# A nanobody against the loops of a pineapple F-box protein

A surface made of loops poses a mixed chemical problem: a binder must cover exposed nonpolar side chains while satisfying the charges and backbone groups among them. The site considered here, on the F-box protein PP2-B10-like from Ananas comosus, is such a surface.

Target sequence: MLYVENSFLSVKIHVRKVDENKIAEYLVAVRTHAPKSRGKSIRTDGRGTGSSVVKIRPRDLTISQSETSQCWAWIRDPPSSDEEVAEMMDLCRLEIEGKSDCKDLTTGKTYAAYLIFKIAEESCGLTSPYPDARVALGDHEAKACAVCLDPSKGKKKHEDDVRLPRKRNDGWMEIELGEFTVNRGEEGEKVRMSLSETKVMNWKKGLIVGGIEIRPKKKAA

Starting nanobody: QVKLQESGGGLVQPGGSLRLSCASSVPITIFHNMGWYRQAPGKQRELVAGIQKYGFTAYADSVKGRFTISRDDAKNTVFLQMNSLTTEDTAVYYCNAHATVDRRHVEYWGQGTQVTVSS

Numbering is sequential along each chain and follows no antibody scheme. Every structure, and every gain, loss or tie in binding, is a computational estimate rather than a measurement.

Initially, binder residues N33, Y37, Q52 and H98 surround target W203. The binder's framework also meets target C92, R93, V200 and M201, while CDR3 reaches target E121 and C124. Each variant is built on, and compared with, the working design, meaning the best so far.

## CDR1 and CDR2 around target D90

The first variant is P27G+N33Y, in CDR1. P27 has no stable target contact, whereas N33 hydrogen-bonds to target D90 and W203 and lies against the latter. With both edits, the binder is predicted to bind far less avidly, and no reliable pose emerges. Tyrosine may fit poorly in this polar niche, but the pair cannot separate that from a loosening of the loop by glycine.

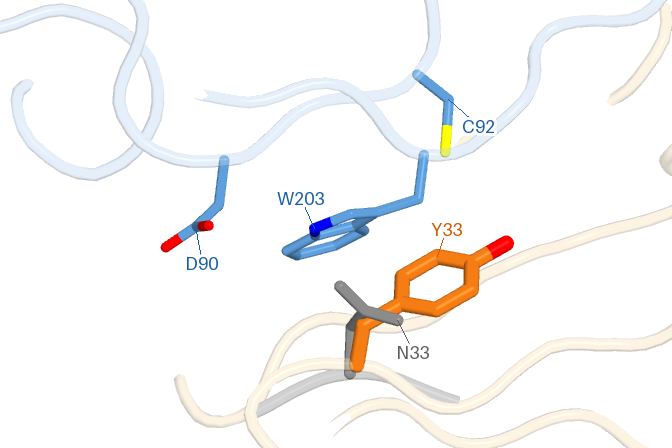
N33Y is shown with the old side chain in gray, the new in orange, and target D90, C92 and W203 in blue. The close-ups each come from a single predicted structure, whose polar contacts are dashed; the text follows the consensus of the predictions, so the two can differ.

H32R replaces a CDR1 histidine that grazes target D90. The edit is computed to benefit binding and enters the working design. The pose shifts, and arginine lightly touches target D90, C124 and K205. Its positive charge plausibly suits the aspartate, although no salt bridge appears in this model.

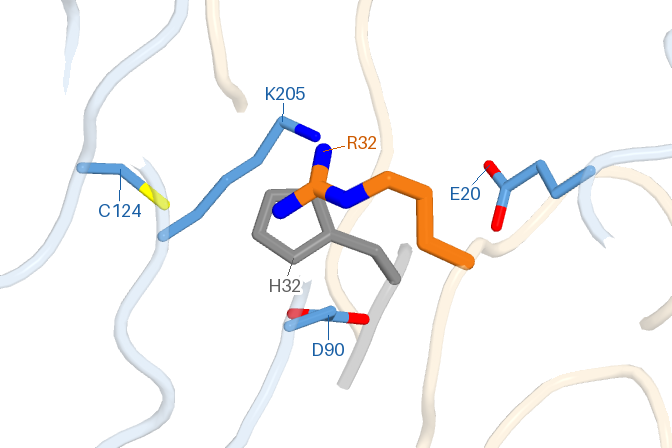
H32R is shown with target E20, D90, C124 and K205.

R32V exchanges that arginine, with its three light contacts, for a short, branched side chain. Carrying it, the binder is expected to attach less firmly. Valine only brushes target D90, and in the shifted pose binder A58 leaves target C92. The position seems to reward reach or positive charge, and arginine stays.

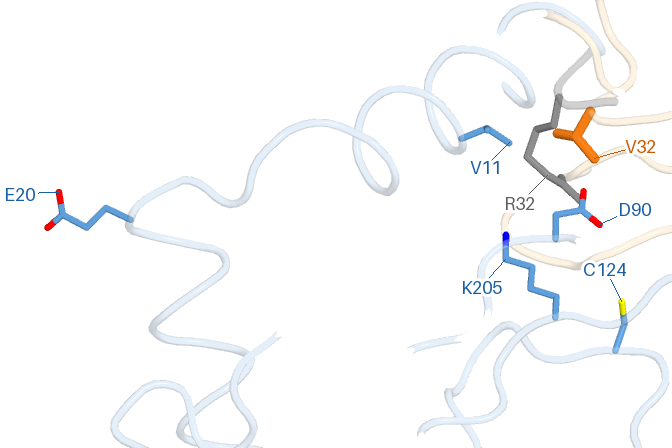
R32V is shown with target residues including D90, C124 and K205.

Q52N shortens a CDR2 glutamine that hydrogen-bonds to the backbone of target Q70 and D90 and rests on target W203. In the model, it renders the binder much less sticky. The pose moves, and asparagine keeps the tryptophan contact but loses the hydrogen bonds, probably because its amide falls short. A new salt bridge from binder R32 to target D90 does not compensate.

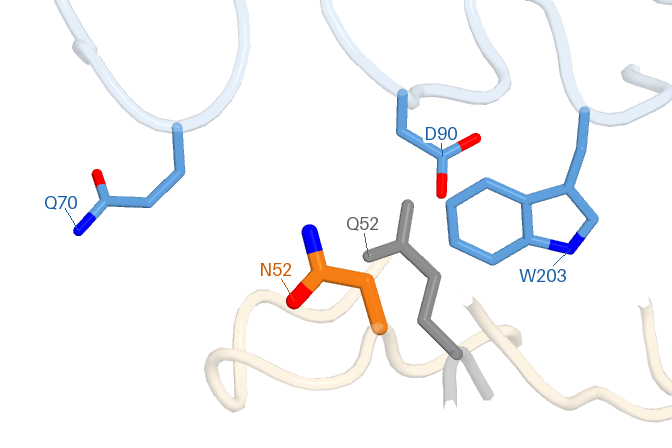
Q52N is shown with target Q70, D90 and W203.

N33Y, now alone, replaces the asparagine bonded to target D90 and W203. It yields what is predicted to be a far looser binder. Tyrosine lies against the tryptophan in an altered pose but makes neither hydrogen bond, even as binder R32 pairs with target D90. The edit is thus costly without P27G, which suggests a need for a small polar side chain.

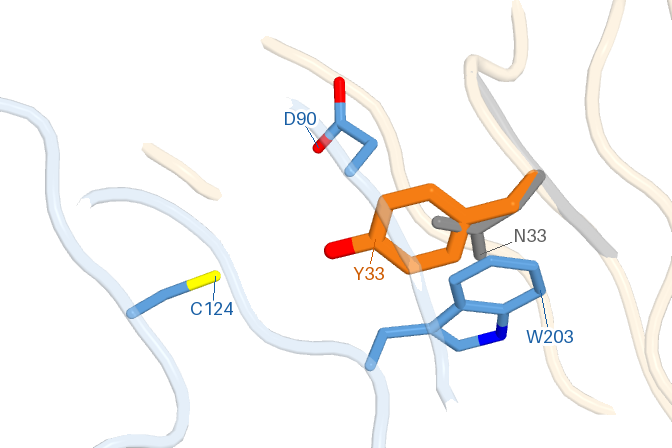
N33Y is shown with target D90, C124 and W203, the old binder laid onto the new pose.

## The charged rim and its polar neighbours

Y54K+R103K alters CDR2 and CDR3. Neither old residue has a stable contact in the working design, R103 having lost its initial salt bridge to target E121. With these lysines, the predictions suggest, the binder may well bind more avidly, and both are carried forward. K54 makes no steady contact, and K103 just reaches target E122. As the pose adjusts, binder R32 forms a salt bridge with target D90, and binder H105 hydrogen-bonds to the backbone of target S123. The gain may be indirect, and neither edit can be credited alone.

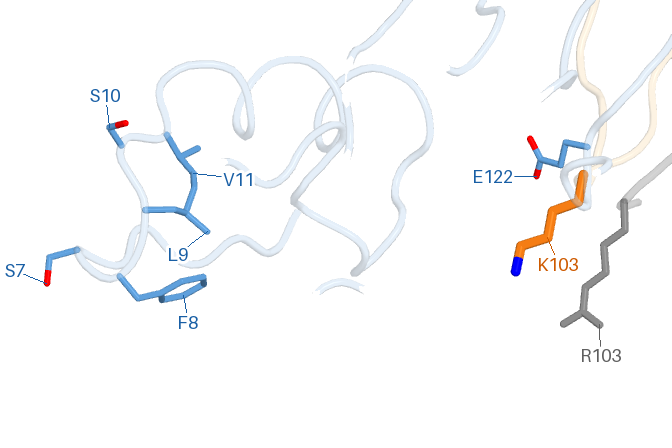
R103K is shown with target E122 and the stretch from S7 to V11.

Q52N+D102N shortens the glutamine bonded to the backbone of target Q70 and D90, and neutralizes a CDR3 aspartate with no steady partner. The pair is computed to be detrimental to binding. N52 again keeps only its contact with target W203, N102 finds no partner, and binder R32 loses its salt bridge. Given the single edit's result, the shorter amide is the likelier cause.

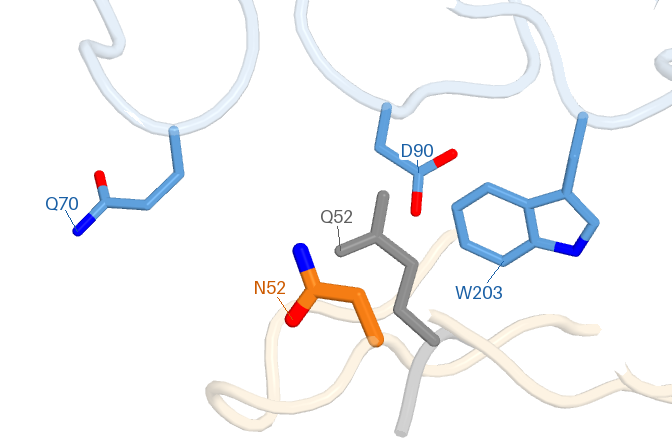
The Q52N edit is shown beside target Q70, D90 and W203.

R32D+T100K reverses the charge of the arginine that pairs with target D90 and rests against target K205, and replaces a CDR3 threonine that grazes target E122. Carrying both, the binder is expected to attach less firmly. Each new residue forms a salt bridge, D32 with target K205 and K100 with target E122, but binder H105 loses its bond to target S123. New ion pairs evidently need not repay those lost, perhaps because an acid now sits near target D90.

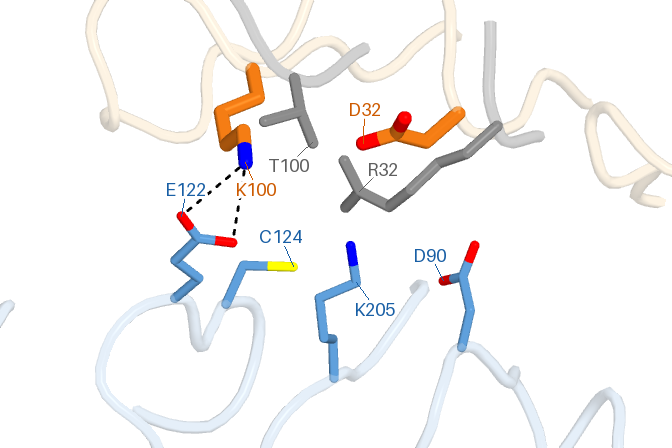
R32D+T100K is shown with target D90, E122, C124 and K205.

R32N puts a neutral amide in place of the same salt-bridging arginine. In the model, this leaves the binder less sticky. Asparagine scarcely reaches target D90, and binder H105 loses its contacts with target E122 and S123. Like the other variants here, this points to a preference for a long cation.

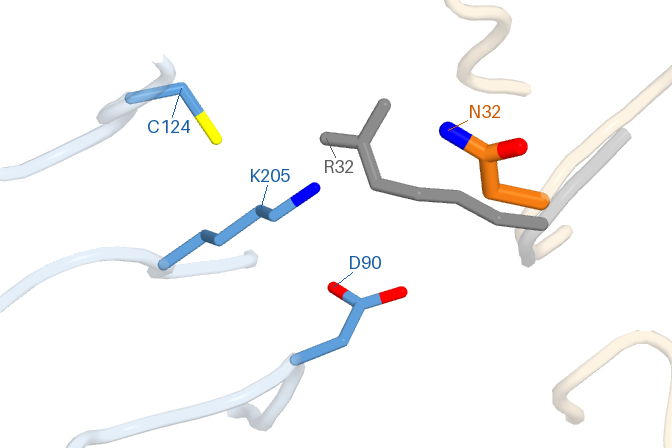
R32N is shown with target D90, C124 and K205.

## Around target W203 and C124

M34W enlarges a CDR1 methionine in marginal contact with target W203. The edit yields a predicted tighter binder and joins the working design. The new tryptophan's contact is equally marginal, but the pose changes: binder N33 settles against target D90 while losing its hydrogen bond to target W203, and binder K54 meets target Q70. The larger ring may act by reshaping the nanobody's own loops.

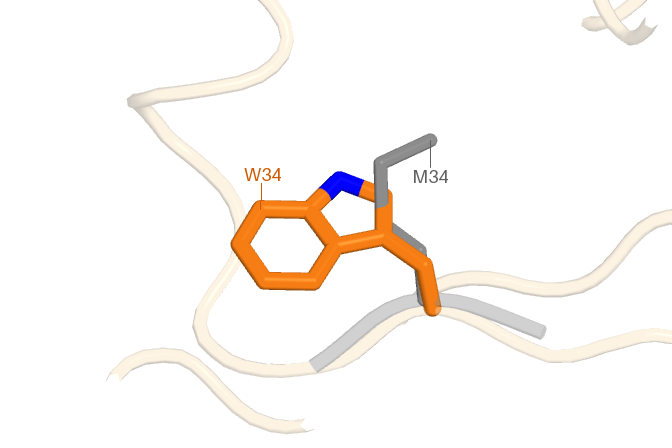
M34W is shown with no target residue close enough to be drawn.

G50F adds a ring to a CDR2 glycine that skims target W203. With it, the binder is predicted to bind far less avidly. The complex cannot be modelled reliably, so the new contacts are unknown, but phenylalanine may take space that the target's tryptophan needs.

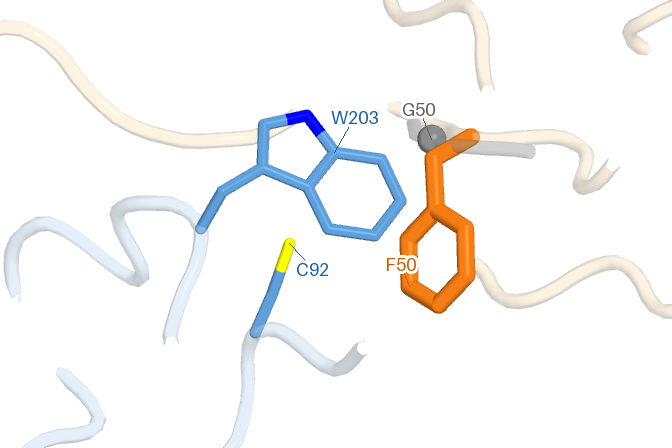
G50F is shown with target C92 and W203.

H105N replaces a CDR3 histidine that hydrogen-bonds to the backbone of target E122 and lies against target C124. The edit is computed to be beneficial and is kept. In a shifted pose, asparagine retains the cysteine contact without the hydrogen bond. These contacts do not explain the gain.

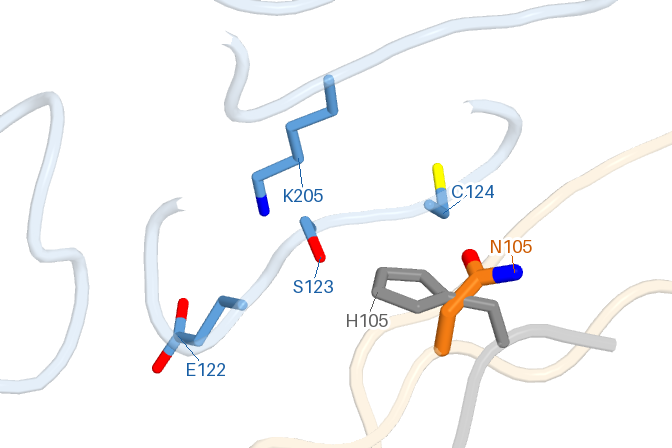
H105N is shown with target E122, S123, C124 and K205.

G35L adds a branched side chain to a CDR1 glycine that lightly touches target W203. Carrying it, the binder is expected to attach much less firmly. Leucine does pack against the tryptophan, but the pose moves: binder R32 and N33 no longer pack against target D90, and binder Y37 loses its hydrogen bond to the backbone of target M201. The added bulk probably wedges the surfaces apart.

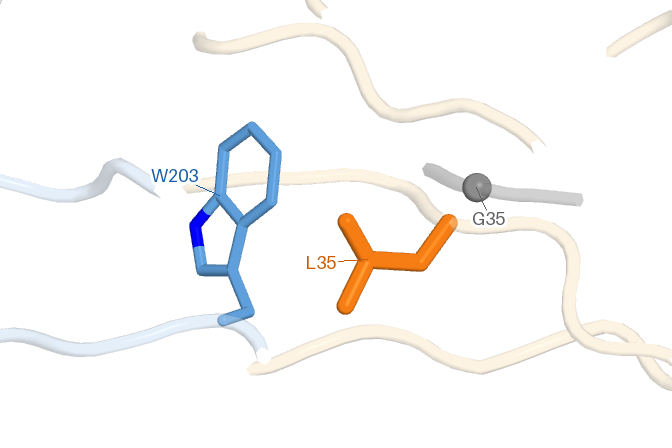
G35L is shown with target W203.

G35Y+K54N changes the same glycine beside target W203, along with the CDR2 lysine resting on target Q70. In the model, the pair renders the binder far less sticky, and no dependable pose is found. Crowding at position 35 would agree with the leucine result, although K54N may contribute.

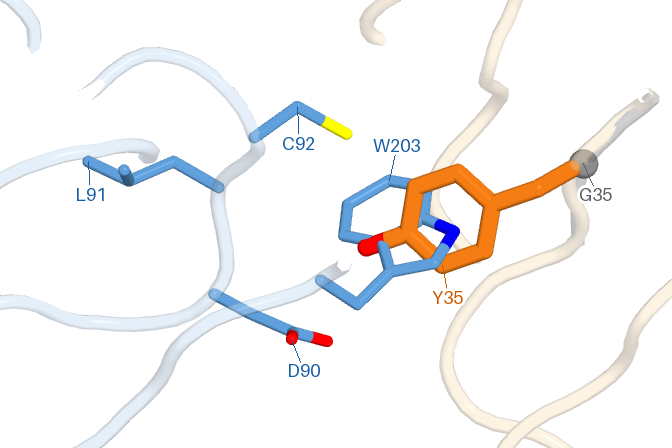
G35Y is shown with target D90, L91, C92 and W203, the variant laid onto the earlier design's pose.

I51F enlarges a CDR2 isoleucine that grazes target W203. It yields a binder predicted to be about equivalent to the working design, and is not retained. Phenylalanine makes the same faint contact, suggesting that this side chain points largely away from the target.

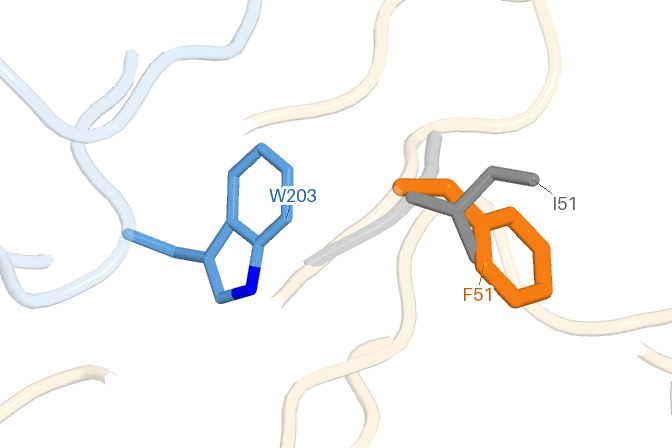
I51F is shown with target W203, the old binder laid onto the new pose.

## The interface as a whole

The best design overall carries H32R+M34W+Y54K+R103K+H105N. It is predicted to bind far better than the starting nanobody, and its interface is modelled with confidence.

Final sequence: QVKLQESGGGLVQPGGSLRLSCASSVPITIFRNWGWYRQAPGKQRELVAGIQKKGFTAYADSVKGRFTISRDDAKNTVFLQMNSLTTEDTAVYYCNAHATVDKRNVEYWGQGTQVTVSS

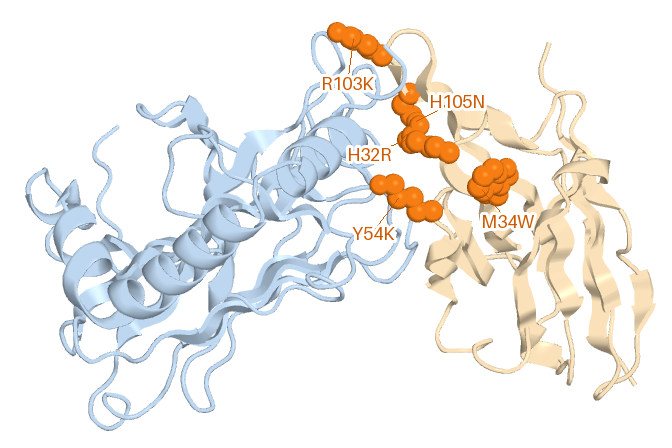
The final complex is shown with the target in pale blue, the binder in pale orange, and side chains that differ from the start as orange spheres.

The predictions favor a binder that surrounds target W203 without crowding it and offers polar partners nearby: arginine at 32 and asparagine at 33 for target D90, and glutamine at 52 for the backbone of target Q70. Binder Y37, Q44, L47, F56, A58 and H98 supply further packing, and binder D61 pairs with target R93, although none of these is tested by an edit. Tryptophan at 34, asparagine at 105 and, taken together, lysines at 54 and 103 are also favored, possibly through their effect on the pose. The predictions argue against bulky replacements for the binder's glycines at 35 and 50, tyrosine at 33, a shorter amide at 52, and short neutral or acidic side chains at 32.